# Side-chain swaps in a minibinder for ribonuclease VapC

The target is the bacterial ribonuclease VapC.

Target sequence: MILIDANLLLYAHNPRATEHDASRMWFQSVLSGTELVRFAWLTIWAFLRTSTNPRVFEQPLSTTEAEELVSSWLAQPAAGILEPGERHWEILKGLVQSGQSRGPLVMGAALAAIAIEHGATLFTTDRDFARFAGLTCRNPLAPER

Starting binder sequence: SIEEAAAAVEGGNFEDVMRFARLLVAEKERELGITPEEAADKLEEIIDELYPKGSSISAEEIVEIVDRYFQ

This is the structural model for those sequences.
């Protein structure tokens, strides 16, 4: 079971990003594969907010384009949503304290807590996730060896 | 190119100011290894500071403002 960070989704859908080709190929392969692919709602919200922002991109996605993309991901047989469960608050408290998370970093701790609770591997390019004990994370764009 | 964007700022068009700021933030993203979402948040704050200064701002001033958000 894998959980995908918003930053990989943003790379996969930004043709001008250096990471675009690798992230797009990886994302298409996992969506069409047999491994369970999961998204958190906070990840989907971050994607919708950032990908459509004309201050950030000269050619942002339209709201309709972003909605159609998300709908297409969730329509895949291997795709689904991971939500915070009964253990979420206990796990999150521990991560916020041990990771010294403040302000925007709390959202990363929330994503890590969801991954830990469900035993998912978080896929991200963000090295800051290494601060969270008990989290299994991988950078799909890095060489495995 | 970033040099072309810097030169274009002297034309007094706020769209050129925004374009230069985007390129500077994209450079910071690569140099510092920050995430696209963090870079986007910084850029929004930077544009909010640039907006009241208008299109008469110099390229050097834009660089100084951008640098402050990445200290």
């Amino acid at each position: 079971m894998i959980l995908i960070d918003a930053n990989l989704l943003l790379y996969a859908h930004n043709p001008r990003a250096t990471e675009h080709d690798a992230s797009r190929m990886w994302f298409q392969s996992v969506l069409s594969g047999t491994e369970l692919v999961r998204f958190a709602w906070l990840t989907i919200w971050a994607f919708l907010r950032t990908s459509t922002n004309p201050r950030v991109f000269e050619q942002p996605l339209s709201t309709t384009e972003a909605e159609e993309l998300v709908s297409s991901w969730l329509a895949q047989p291997a795709a689904g949503i991971l939500e915070p469960g009964e253990r979420h608050w206990e796990i999150l408290k521990g991560l916020v304290q041990s990771g010294q998370s403040r302000g925007p970093l709390v959202m990363g701790a929330a994503l890590a807590a969801i991954a830990i609770e469900h035993g998912a591997t978080l896929f991200t390019t963000d090295r800051d996730f290494a601060r969270f004990a008990g989290l299994t994370c991988r950078n799909p764009l890095a060489p495995e060896r | 190119s970033i040099e072309e964007a810097a030169a274009a700022v002297e034309g007094g068009n706020f769209e050129d100011v925004m374009r230069f700021a985007r390129l500077l933030v994209a450079e910071k993203e690569r140099e510092l290894g920050i995430t696209p979402e963090e870079a986007a948040d910084k850029l929004e704050e930077i544009i909010d500071e640039l907006y009241p200064k208008g299109s008469s701002i110099s390229a050097e001033e834009i660089v100084e403002i951008v640098d402050r958000y990445f200290q």

Every structure and every effect on binding described here is computed rather than measured.

## Trial 1: P36A

Q: Should the P36A variant bind worse than the starting design, our first baseline?

A: Yes, it is predicted to bind worse. The swap replaces a rigid proline in the binder's third helix with a more flexible alanine. Neither design can be placed reliably on the target, so contacts cannot explain the loss. Pro36 stays.

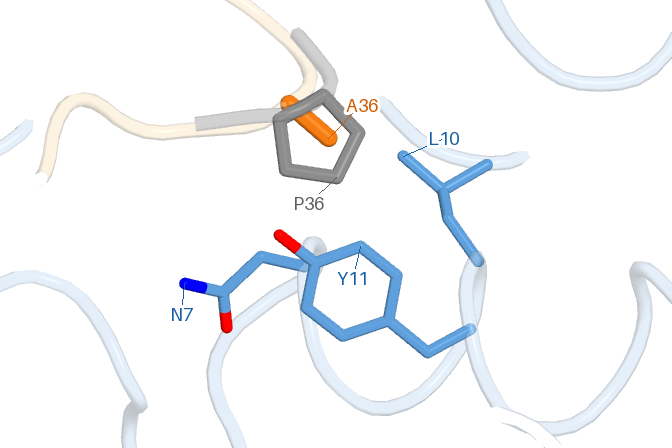
P36A, with the old side chain in gray, the new one in orange, and target residues Asn7, Leu10 and Tyr11 in blue. These views use one predicted model apiece and draw its polar contacts as dashes; the text follows the consensus of the predictions, so the two can differ.

## Trial 2: I47D

Q: Does binding survive I47D intact?

A: No, predicted binding weakens, and the binder keeps Ile47. Aspartate puts a charge in place of a hydrophobic side chain in helix 3 and is generally a poor helix former. Either could matter, but the binding geometry is uncertain before and after.

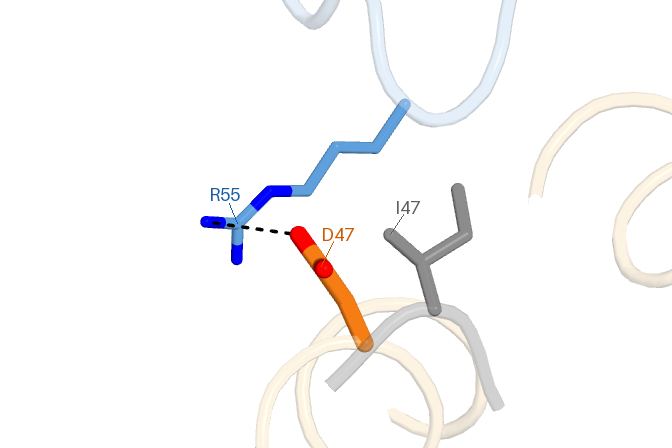
I47D, shown with the target's Arg55.

## Trial 3: E44Q

Q: How does E44Q stack up against the baseline?

A: It falls behind in predicted binding. Glutamine keeps roughly the shape of the binder's Glu44, in helix 3, but drops its negative charge. That suggests the charge is useful, though neither model is dependable enough to identify a partner for it.

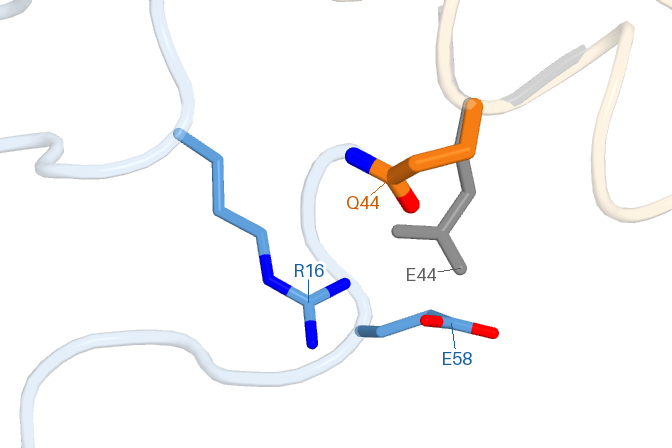
E44Q, with the old binder laid onto the new pose and the target's Arg16 and Glu58 drawn.

## Trial 4: I47Q

Q: Is the I47Q variant a weaker or stronger partner for the target?

A: Weaker, the prediction says, again without a trustworthy placement. Glutamine is neutral and comfortable in helices, yet it loses as aspartate does. The shared problem may be giving up the hydrophobic side chain of the binder's Ile47.

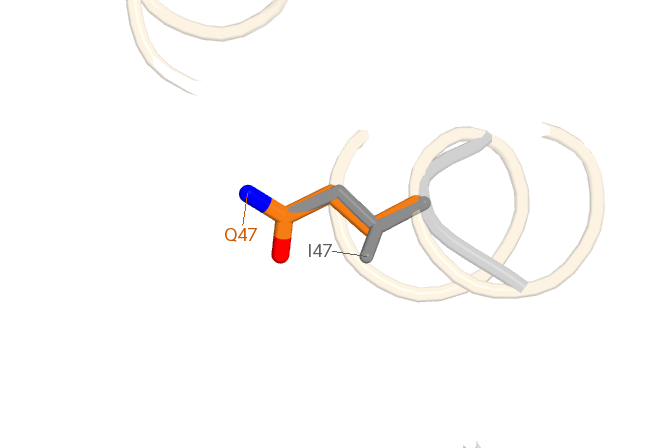
I47Q, with the old binder laid onto the new pose and no target residue near enough to draw.

## Trial 5: E44K

Q: Could E44K cost the binder some of its grip?

A: Yes, the modelled grip loosens. Lysine reverses the charge at binder position 44. There are no reliable contacts to compare, but with both neutral and positive replacements losing, this position seems to prefer an acid. Glu44 stays.

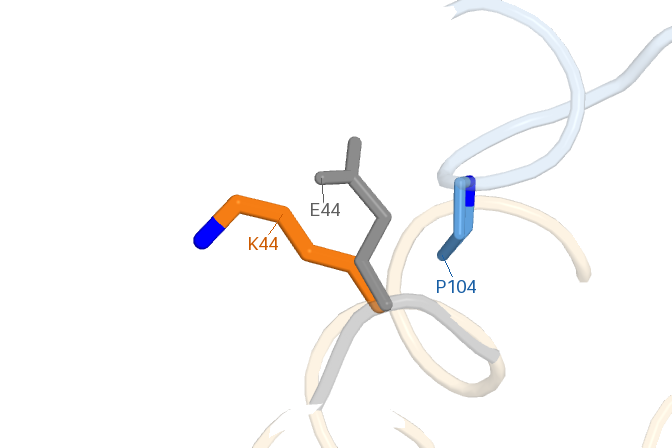
E44K, with the old binder laid onto the new pose and the target's Pro104 drawn.

## Trial 6: L43D

Q: Does L43D reduce the binder's affinity?

A: Yes, it reduces the computed affinity. The binder's Leu43, in helix 3, gives way to a short, charged side chain. That might disturb hydrophobic packing, though both complexes are too uncertain to show where.

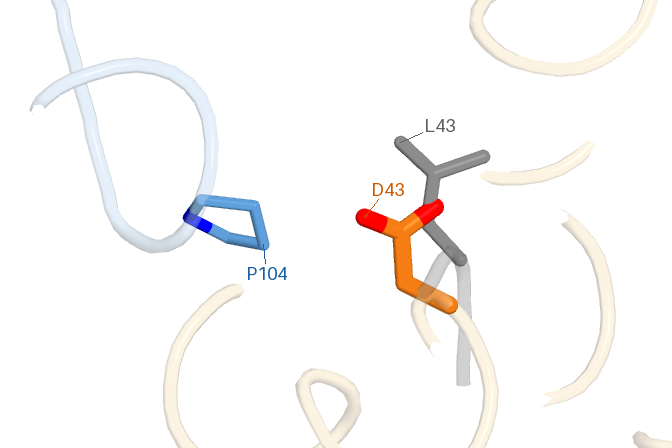
L43D, with the old binder overlaid on the new pose alongside the target's Pro104.

## Trial 7: L43Y

Q: Should we expect L43Y to bind worse than the baseline?

A: Yes, it is expected to bind worse, with its position on the target still unresolved. Since a large aromatic and a small acid both lose here, binder position 43 may favor leucine's size as well as its nonpolar character. Leu43 stays.

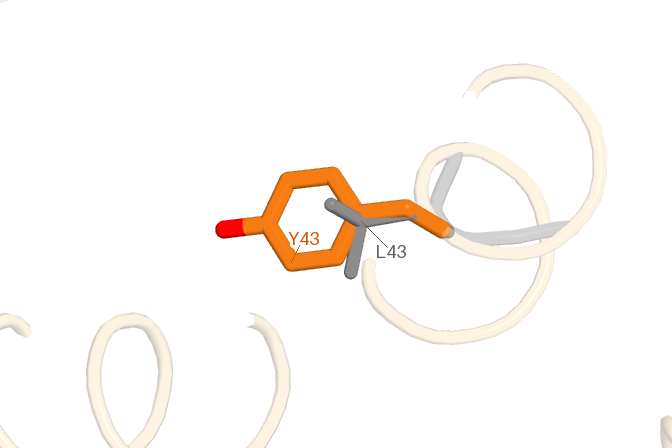
L43Y, with the old binder overlaid on the new pose and no target residue within drawing range.

## Trial 8: P36F

Q: Does binding come through P36F intact?

A: No, it weakens in the prediction. Bulky phenylalanine joins small alanine in failing to replace the binder's Pro36, and no dependable contacts reveal why. The starting design remains the baseline.

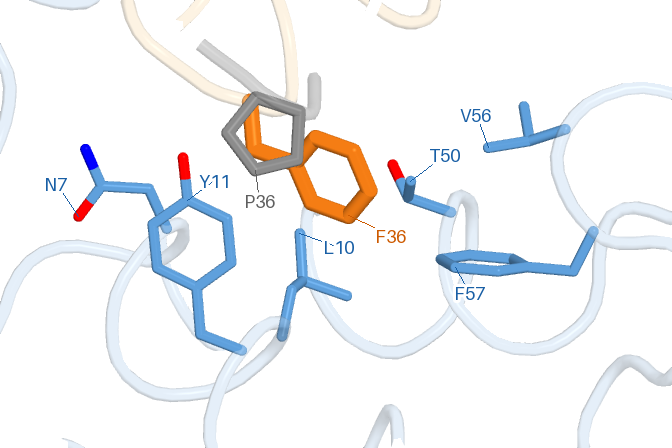
P36F among target residues Asn7, Leu10, Tyr11, Thr50, Val56 and Phe57.

## Trial 9: L23E

Q: How does L23E compare with the baseline on binding?

A: It is predicted to come out ahead, and it becomes the new baseline. The binder can now be placed on the target, yet its new Glu23, in helix 2, makes no consistent contact there. Direct contacts therefore don't explain the gain. One possibility is that a charged side chain suits this spot better than an oily leucine.

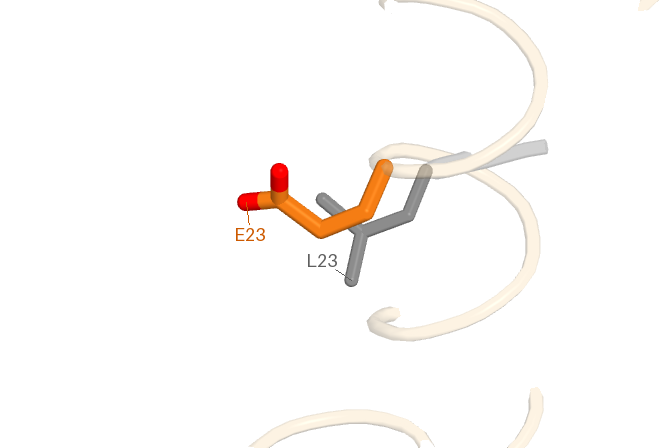
L23E, with no target residue close enough to be shown.

## Trial 10: P36L

Q: Does P36L make a weaker or stronger partner?

A: A far weaker one, by prediction. In the baseline, the binder's Pro36 nestles against Asn7, Leu10 and Tyr11 on a target helix. With leucine, the model no longer settles on a binding arrangement.

Alanine, phenylalanine and leucine all lose, so being nonpolar is apparently not enough. Proline's ring may both fit this patch and fix the backbone at the start of helix 3. Pro36 stays.

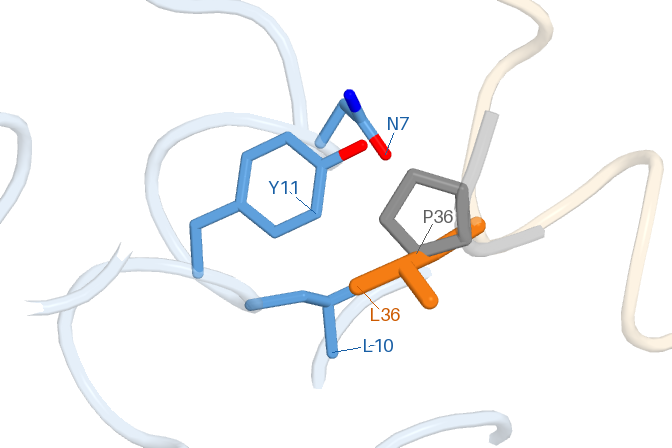
P36L beside the target's Asn7, Leu10 and Tyr11.

## Trial 11: T35S

Q: Could T35S loosen the binder's hold?

A: Yes, the predicted hold loosens. The binder's Thr35, in the loop before helix 3, rests against the target's Asn7 and Asp126. Serine, a methyl group smaller, only grazes them.

The binder's Glu37 also loses its backbone hydrogen bond and its packing with target Asn7. A new hydrogen bond from binder Glu29 to target Tyr11 apparently does not compensate. Threonine may help seat the start of the helix, and it stays.

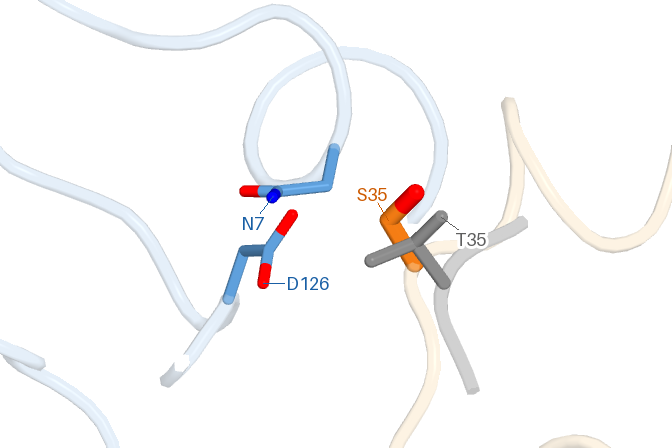
T35S with target residues Asn7 and Asp126.

## Trial 12: D48I

Q: Does D48I lower affinity for the target?

A: Yes, computed affinity drops sharply. The binder's Asp48, in helix 3, forms a salt bridge with Arg55 in a target loop. Isoleucine cannot pair with that positive charge, and the variant has no convincing placement on the target. The bridge looks like an important anchor, and Asp48 is retained.

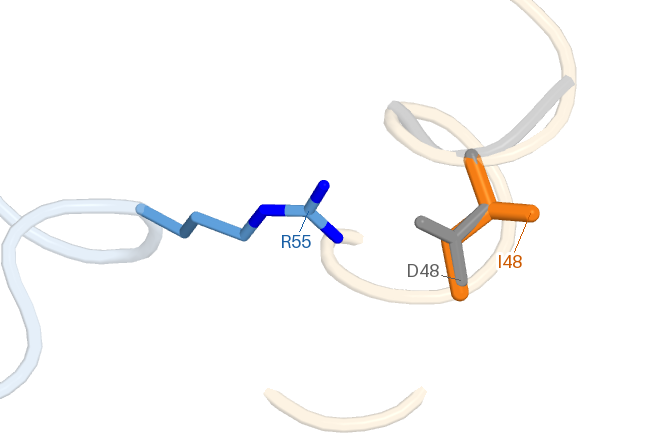
D48I, with the variant laid onto the earlier design's pose and the target's Arg55 drawn.

## Trial 13: Y51E

Q: Should the Y51E variant bind worse than the baseline?

A: No, it is predicted to bind better. The binder's Tyr51 has no lasting contact with the target, whereas Glu51 forms a salt bridge with target Arg55. Position 51 lies about a helical turn beyond the binder's Asp48, so both acids can face the same arginine. That added pairing probably explains the gain. The baseline now carries L23E/Y51E.

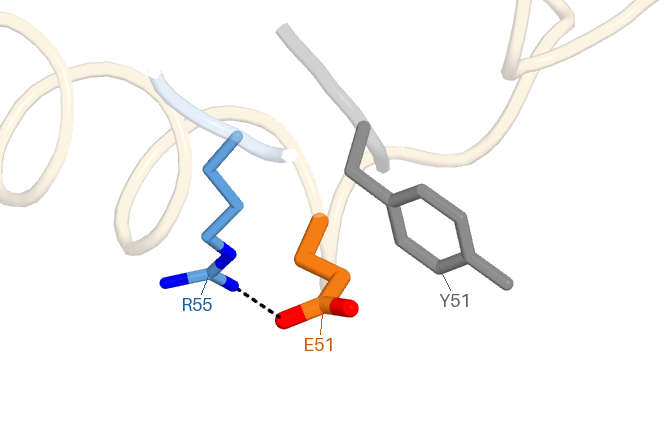
Y51E beside the target's Arg55.

## Trial 14: E37L

Q: Does binding survive E37L intact?

A: Yes, and predicted binding improves greatly. Near the start of helix 3, the binder's Glu37 touches and hydrogen-bonds to target Asn7, but it also sits close to the like charge of target Asp5.

Leucine gives up the side-chain hydrogen bond, keeps the backbone one, and fits against the target's Asn7, Leu10, Ala46 and Thr50. The binder's Glu44 also gains packing against target Arg55. Relieving repulsion and covering a partly hydrophobic patch probably both help, though this swap cannot separate them. The baseline becomes L23E/E37L/Y51E.

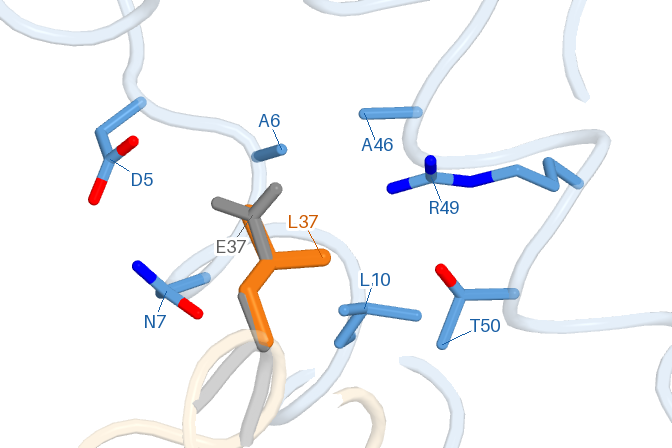
E37L among target residues Asp5, Ala6, Asn7, Leu10, Ala46, Arg49 and Thr50.

## Trial 15: R22L

Q: How does R22L measure up against the baseline?

A: It lands far behind in predicted binding. From helix 2, the binder's Arg22 hydrogen-bonds to the backbone of target Pro54 and Arg55 and lies against target Phe57 and Glu58. Leucine's side chain has neither the reach nor the hydrogen-bond donors to hold that loop in the same way, which may be why the binding geometry becomes uncertain. Arg22 stays.

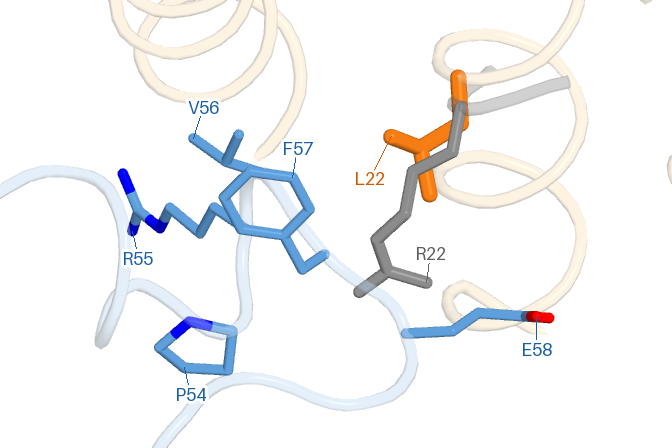
R22L with target residues Pro54, Arg55, Val56, Phe57 and Glu58.

## Trial 16: T35D

Q: Is the T35D variant a weaker or stronger partner?

A: Weaker, according to the prediction. Like the binder's Thr35, aspartate touches target Asp126, but it trades packing against target Asn7 for a hydrogen bond. It also brings a negative charge close to the target's Asp5 and Asp126.

Nearby, binder Leu37 gains contact with target Ala6, and binder Glu38 escapes the like charge of target Asp128. However, Leu37 loses its backbone hydrogen bond and packing with target Asn7. As with serine, the start of the helix seems to be unseated. The baseline is unchanged.

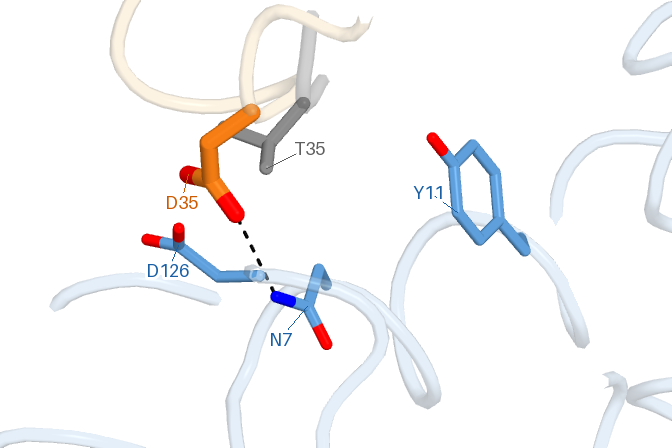
T35D with the target's Asn7, Tyr11 and Asp126.

## Trial 17: T35N

Q: Could T35N cost the binder some of its grip?

A: Yes, a great deal of its modelled grip. Asparagine touches and hydrogen-bonds to target Asp126 but lacks threonine's contact with target Asn7. Binder Glu29 gains a hydrogen bond to target Tyr11, and binder Glu38 is no longer close to target Asp128.

Once again, binder residue 37 loses its backbone hydrogen bond and packing with target Asn7. All three replacements for Thr35 share that loss, making it a likelier common cause than charge. The contacts don't explain why asparagine fares worst. Thr35 stays.

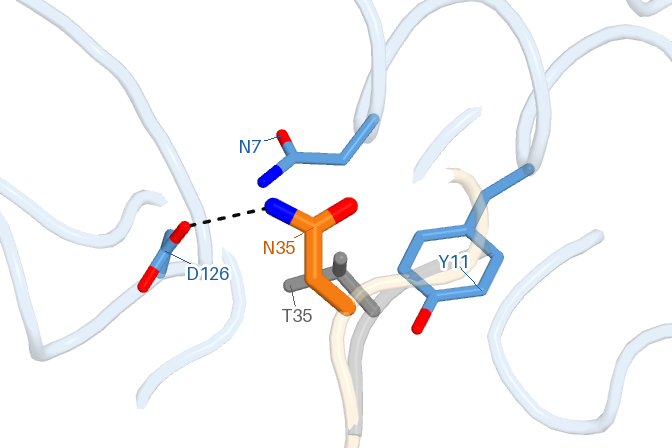
T35N with the target's Asn7, Tyr11 and Asp126.

## The final design: L23E/E37L/Y51E

The best design in this series carries L23E/E37L/Y51E. It is predicted to bind far better than the start, and its interface is modelled with confidence.

Final binder sequence: SIEEAAAAVEGGNFEDVMRFARELVAEKERELGITPLEAADKLEEIIDELEPKGSSISAEEIVEIVDRYFQ

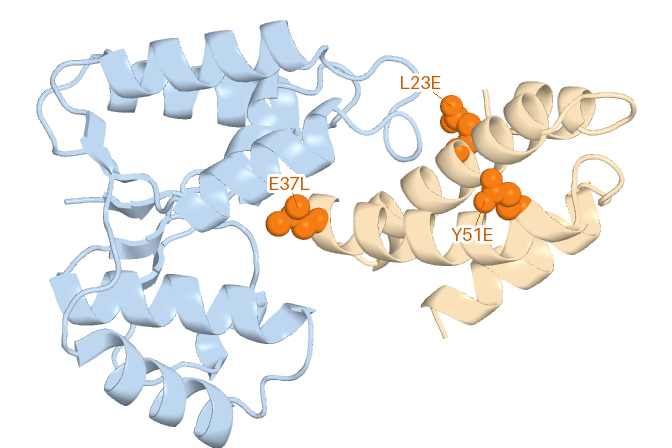
The whole final complex, with the target in pale blue, the binder in pale orange, and side chains that differ from the start as orange spheres.

## What VapC wants from a binder

Around the target's Asn7, Leu10 and Tyr11, the predictions favor close packing by the binder's Thr35, Pro36 and Leu37. Threonine appears to preserve the backbone hydrogen bond from position 37 to target Asn7, and proline outperforms both smaller and larger replacements. Leucine extends the contact to target Ala46 and Thr50. Acids at binder positions 35 and 37 are best avoided, probably in part because target Asp5 is close by.

At the target's Arg55, the predictions favor negative charge. In the final model, the binder's Glu44, Asp48 and Glu51 all form salt bridges with it, and Glu44 also hydrogen-bonds to target Asn53. Aliphatic side chains are preferred alongside them, with binder Ile47 against target Arg55 and binder Leu43 against target Val56. These contacts may explain the early losses at positions 43, 44 and 47, though those comparisons involve uncertain structures.

On helix 2, the predictions favor arginine at binder position 22, where it can hydrogen-bond to the target loop's backbone. They also favor glutamate at 23, which in the final model forms a salt bridge with target Arg16. Binder Arg19 pairs with target Glu58, but no trial tests it.

Overall, the predictions reward matching each side chain to its own patch of VapC. Trading a charge for a hydrophobic group helps greatly at binder position 37, where the charge faces another acid. The same kind of swap is one to avoid at 22 and 48, where the charged side chains already have suitable partners.